The target was L-dopachrome isomerase from a fungus of the order Polyporales. Its binding site combined helices and loops, with exposed hydrophobic side chains lying among charged ones.

Target sequence: MPSLELITNVKLDDPKAFVVEFSGFSAELLKKPLQYICVSYTYNENLAWNATFDPAFLLHITSLDNLNPETNIVYSEKIFEFVEAKLQIPGHRGYISFSDPGRENLGHAKTTFASILASLK

Starting minibinder, 65 residues: NKTEELIRAFLAAEDLDEMREVFVRLSVAAAKEKGGLSLEELKALYRRVLALSGGDEDETDAFMI

Structure prediction before any mutation:
Amino acid sequence: MPSLELITNVKLDDPKAFVVEFSGFSAELLKKPLQYICVSYTYNENLAWNATFDPAFLLHITSLDNLNPETNIVYSEKIFEFVEAKLQIPGHRGYISFSDPGRENLGHAKTTFASILASLK
Amino acid sequence: NKTEELIRAFLAAEDLDEMREVFVRLSVAAAKEKGGLSLEELKALYRRVLALSGGDEDETDAFMI
């Protein structure tokens, strides 16, 4: 169940098409089923990097059971490449944060992922 | 359809790494064709993962999410 929350000072003409594309890319990269992927794009003209307003981004990734130091290096590399190709943001003008809150600390479908897993058995 | 084909490939997978790659492709196909996998389908996939993992519920749970 990944969620990806992108904030950027780059305004998109077709943000829904971007979000759909980023969702598919994320499912492939994170090796998670697409039906668990949630992607948000937020345009914020006031986002600054190095106190400048040239293209930049912040990305917050929440995911269960697949975040560790080794994989996070790969995720960071591939996501920065994707963002540079699609948003023309230079490969150093952003931060990606990775968070695994634990199955009992992530709500979905009026319950938690811990409870959802129990219902599959 | 593509979803049914990929369900068969999932059920036929001989190791968890292969099965994981199929699962991602299956989720894409199911989203396009019918809006995602149903609860009944997810239960069937769970049972197959559990069998392939040798009854390891912790490993199976981690696979499914």

All structures and binding outcomes described here were computed, not measured.

At the start, binder helix 2 lay against target A27, E28, K31, P33 and L34, and the following loop hydrogen-bonded to target Q35. Helices 3 and 4 met target L117, L120 and K121, while the binder's last residue, I65, tucked in beside target M1. Each variant made one substitution in the incumbent, the best design so far, and was compared with it.

## Variant 1: L39->H

Binder L39, in helix 3, only grazed target L120. Taken alone, the L39->H variant was predicted to bind more tightly than the starting design, and it became the incumbent. The histidine rested against target S119, suggesting that a flat ring fitted this edge of the site better than a branched side chain.

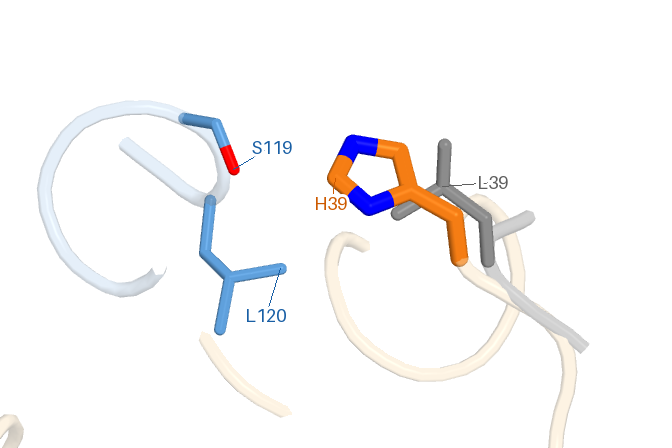
Binder L39->H beside target S119 and L120, with the old side chain gray, the new one orange and target residues blue. Each close-up shows one of several predicted models, with close polar atoms joined by dashes; the description keeps to bonds found in a majority of the models.

## Variant 2: H39->F

The new binder H39, lying against target S119, was next replaced by phenylalanine. The prediction flagged little change in affinity, so histidine stayed. Phenylalanine contacted both target S119 and L120, yet the wider contact brought no advantage. Either ring apparently served, whether polar or not.

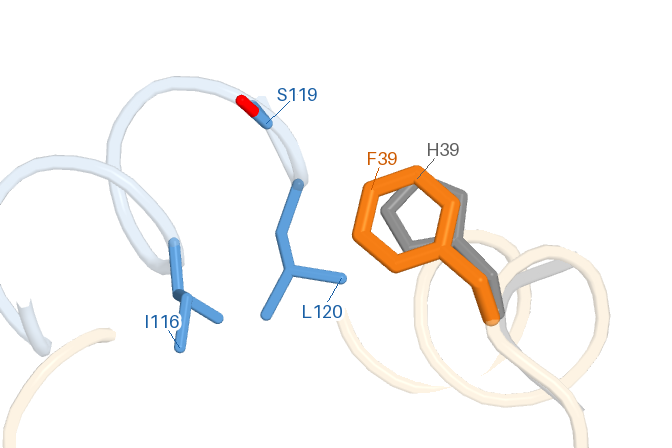
Binder H39->F with target I116, S119 and L120.

## Variant 3: A31->Y

Binder A31, in helix 2, made only glancing contact with target L34. With A31->Y, the design was predicted to be a far poorer binder than the incumbent and was discarded. It could not be placed reliably on the target, leaving no new contacts to interpret. The large, rigid ring probably needed more room than this position offered.

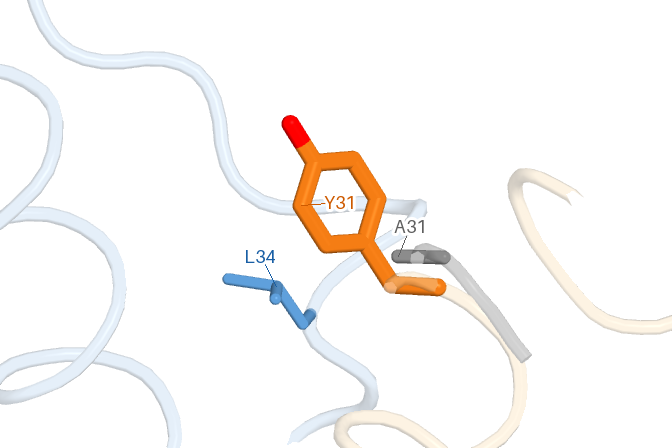
Binder A31->Y with target L34.

## Variant 4: L42->A

Binder L42, in helix 3, lightly brushed target Q35, Y36 and L120. Variant L42->A behaved in the model as a severely compromised binder, with no dependable bound arrangement, and leucine was retained. Such light contacts hardly explained so large a loss. The leucine may have filled space that supported the binder's helices at the interface.

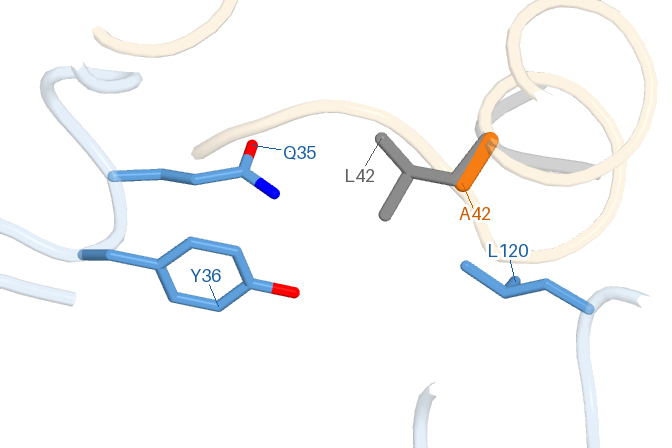
Binder L42->A with target Q35, Y36 and L120.

## Variant 5: K43->I

Binder K43, in helix 3, lay against target L120. On its own, K43->I was predicted to weaken binding, and it was not kept. Isoleucine still touched L120, so the contacts did not account for the decline. Loss of the positive charge may have mattered, as may the poorer fit of a beta-branched side chain in a helix.

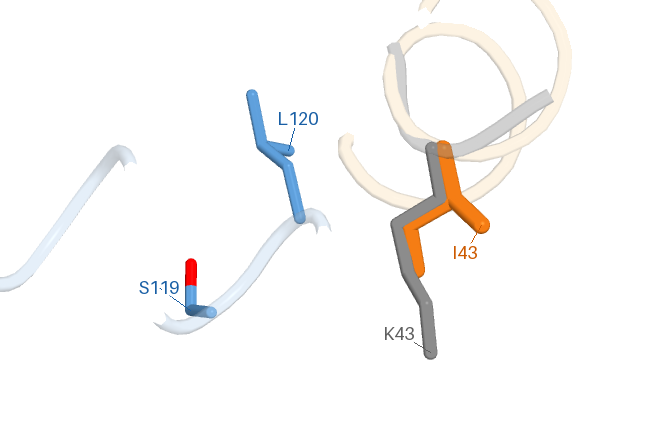
Binder K43->I with target S119 and L120.

## Variant 6: M64->V

Binder M64, in helix 4, skimmed target P33, Y36, L117 and L120. M64->V registered as probably neutral for computed affinity, and the incumbent stood. Valine kept the same faint contacts, which suggested that the interface depended little on methionine's length or flexibility.

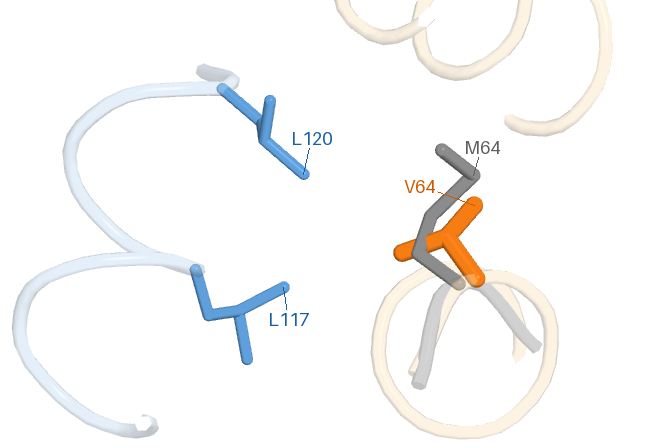
Binder M64->V with target L117 and L120.

## Variant 7: L37->N

Binder L37, in the loop between helices 2 and 3, hydrogen-bonded through its backbone to target Q35. L37->N gave what was expected to be a poorer binder, so leucine stayed. The backbone bond survived and could not explain the result. Perhaps the hydrophobic side chain had steadied the loop in a way that polar asparagine could not.

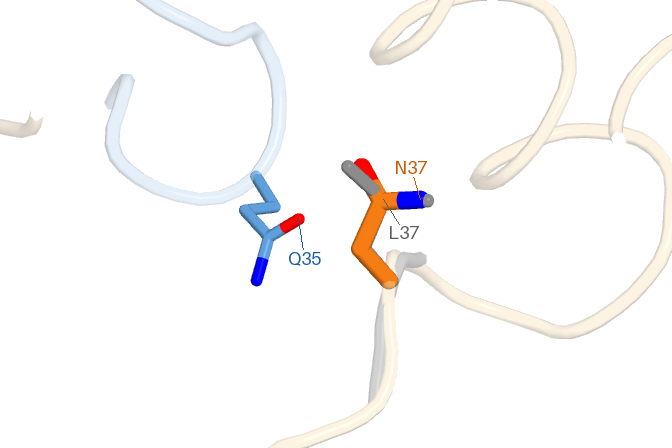
Binder L37->N with target Q35.

## Variant 8: A62->N

Binder A62, in helix 4, sat against target D65. Variant A62->N was modelled as a weaker binder and was set aside. Asparagine preserved that contact and added a hydrogen bond to target R103. The bond may not have repaid the cost of stripping water from the amide, or of giving up alanine's strong preference for a helix.

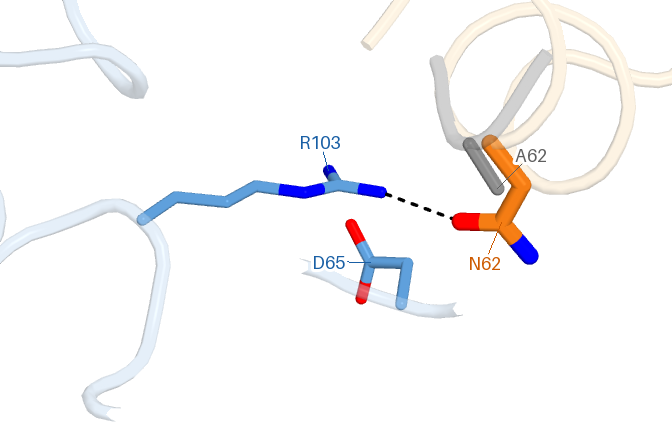
Binder A62->N with target D65 and R103.

## Variant 9: V28->R

Binder V28, in helix 2, made hydrophobic contact with target L34. Considered alone, V28->R was predicted to bind less tightly than the incumbent, and valine remained. Arginine still met L34, and it added a salt bridge to target E28 and a hydrogen bond to the backbone of target G24. Immobilizing a long, charged side chain beside a hydrophobic patch plausibly cost more than these bonds returned.

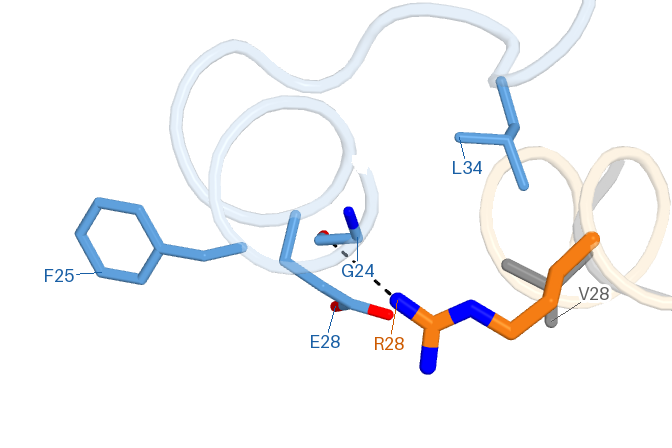
Binder V28->R with target G24, F25, E28 and L34.

## Variant 10: V24->R

Binder V24, in helix 2, nestled among target A27, E28 and K31. The calculation flagged a loss of affinity for V24->R, which was rejected. Arginine only grazed E28, and the disturbance spread. Binder R20 lost its packing against target K31, binder S27 its hydrogen bond to the backbone of target L34, and binder A62 its contact with target D65. A bulky residue in this snug position probably shifted the whole binder.

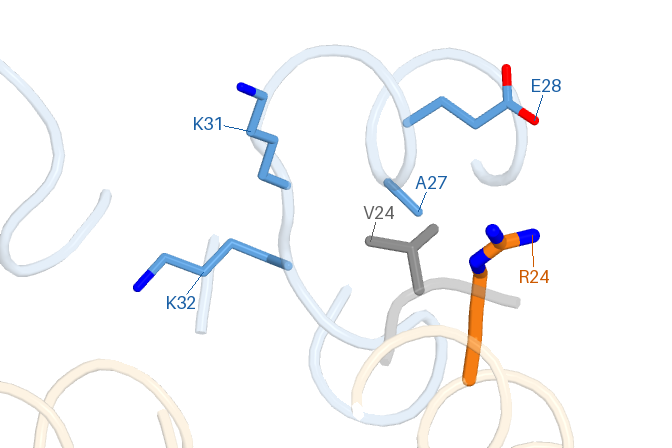
Binder V24->R with target A27, E28, K31 and K32.

## Variant 11: K43->E

Binder K43, still against target L120, was now changed to glutamate, reversing its charge. The resulting design was predicted to be a poorer binder, and lysine was again retained. Like isoleucine, glutamate maintained the L120 contact. Both substitutions removed a positive charge, hinting that the charge was useful, although no salt bridge from K43 to the target was seen.

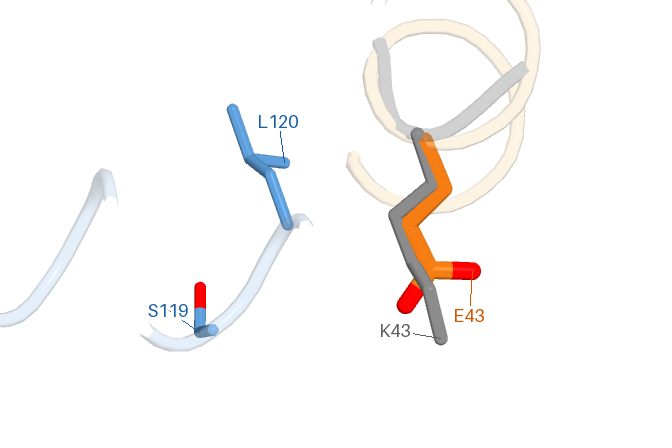
Binder K43->E with target S119 and L120.

## Variant 12: F23->Y

Binder F23, in helix 2, laid its ring against target P33. Variant F23->Y behaved in the model as an improved binder and became the incumbent. Tyrosine kept the proline contact, a favorable pairing for aromatic rings, and the differences appeared elsewhere. Binder L42 settled onto target L120, while target R103 lost its contact with binder I65 and gained a salt bridge to binder D58 and a hydrogen bond to that residue's backbone. The added hydroxyl may therefore have acted indirectly, by adjusting how the binder sat.

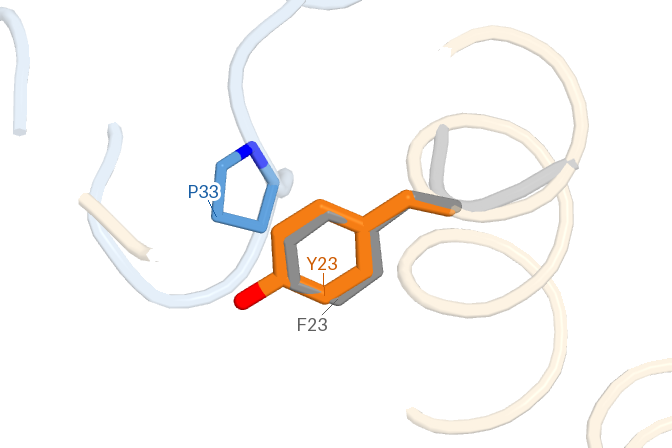
Binder F23->Y with target P33.

## Variant 13: I65->Y

The binder's terminal I65 was now surrounded by target Y36, L64, F113 and L117, with its backbone hydrogen-bonded to target M1 and K32. By itself, I65->Y was predicted to loosen binding, and it was not adopted. Tyrosine preserved the backbone bonds and most of the packing, but left L64 and reached target I116 and L120. Binder L42 also lost its hold on L120. The larger ring seemed to fit the recess less well, at its neighbor's expense.

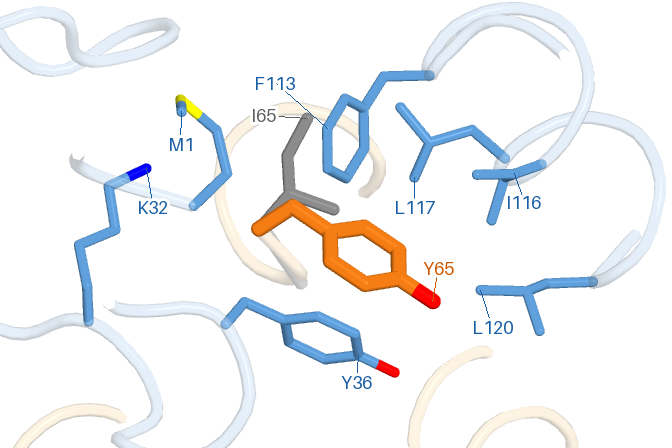
Binder I65->Y with target M1, K32, Y36, F113, I116, L117 and L120.

## Variant 14: A31->V

Binder A31, which scarcely reached target L34, was this time replaced by valine. The prediction signalled a gain in affinity, and A31->V was carried forward. Valine packed against both target L34 and Q35. Together with the tyrosine result, this suggested a small gap that a compact hydrophobic group could fill but a large ring would overcrowd.

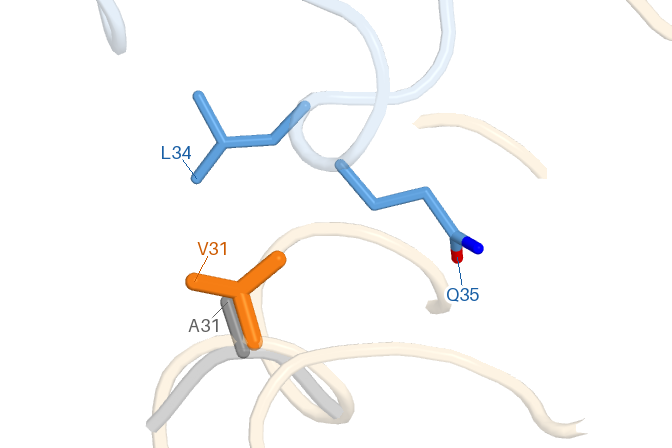
Binder A31->V with target L34 and Q35.

## Variant 15: D56->N

Binder D56, in the loop before helix 4, had no persistent contact with the target. With D56->N, predicted binding was on par with the incumbent, which was retained. Asparagine likewise found no lasting partner, and binder D61 ceased to pack against target R103. Neither that packing nor the charge at position 56 appeared decisive.

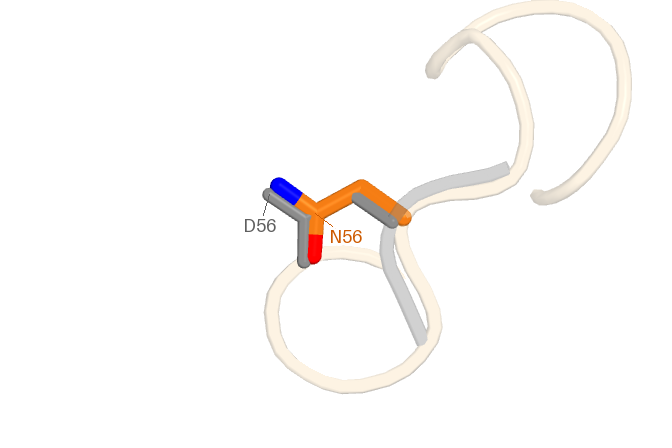
The D56->N substitution in the binder.

## Variant 16: E21->D

Binder E21, in helix 2, did not consistently touch the target. Variant E21->D was modelled as an equivalent binder, so glutamate stayed. The shorter aspartate formed a salt bridge with target K31. Water competes well for exposed charges, which may explain why the pairing brought no clear benefit.

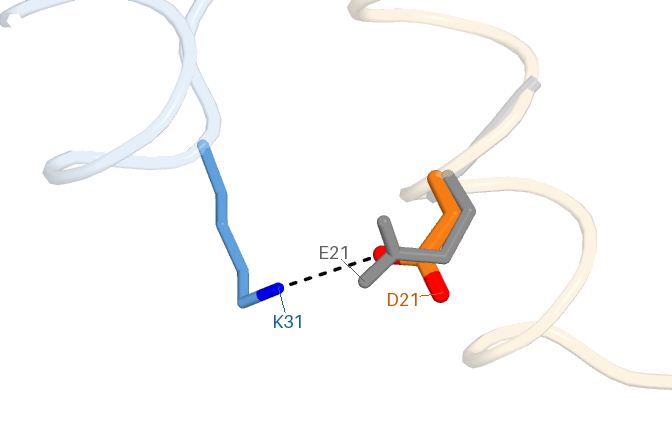
Binder E21->D with target K31.

## Variant 17: L50->F

Binder L50, in helix 3, also lacked a stable target contact. Taken alone, the L50->F variant was expected to bind about as tightly as the incumbent, and it was not kept. Phenylalanine did not engage the target either, so its extra bulk was presumably accommodated away from the interface.

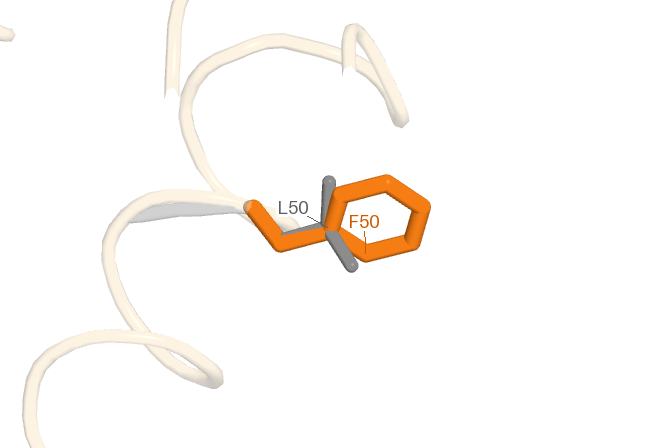
The L50->F substitution in the binder.

## The final design

The best design carried L39->H, F23->Y and A31->V. It was predicted to bind far better than the starting design, and its interface was modelled with confidence.

Final sequence: NKTEELIRAFLAAEDLDEMREVYVRLSVAAVKEKGGLSHEELKALYRRVLALSGGDEDETDAFMI

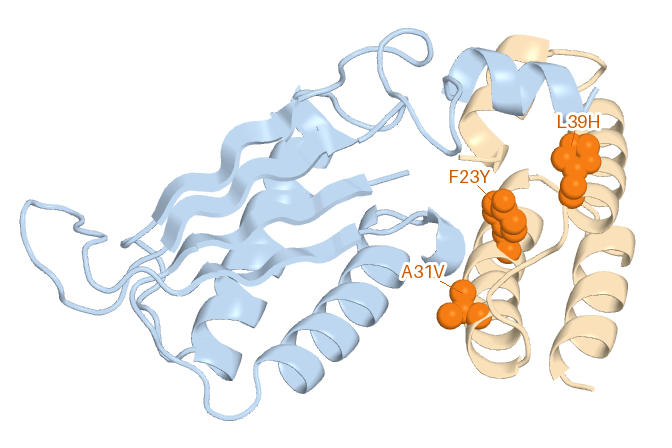
The final complex, with the target pale blue, the binder pale orange and the side chains that differ from the start as orange spheres.

## What the target favored

Along binder helix 2, the predictions favored a close, largely hydrophobic fit: tyrosine at 23 against target P33, and compact valines at 24, 28 and 31 over the surface from target A27 to Q35. Binder R20 and S27 hydrogen-bonded to the target backbone. Leucine was preferred at binder positions 37 and 42, possibly for structural support.

Near the target's C-terminus, they favored a ring at binder position 39, where histidine ultimately hydrogen-bonded to target S119, and lysine at binder position 43. Binder Y46 lay against target L120 and K121, and the acidic binder residues E57, D58 and D61 paired with target R103 or K121, although none of these binder positions was varied. Helix 4 did better with a small alanine at 62, and the binder's end with an isoleucine reaching target L64.

The substitutions to avoid, by these predictions, were large rings at binder positions 31 and 65, arginine at 24 and 28, asparagine at 37 and 62, truncation of L42, and isoleucine or glutamate at 43. A new side chain's own hydrogen bond or salt bridge did not ensure better predicted binding. The computed gains came from modest changes in size and shape at positions already touching the target.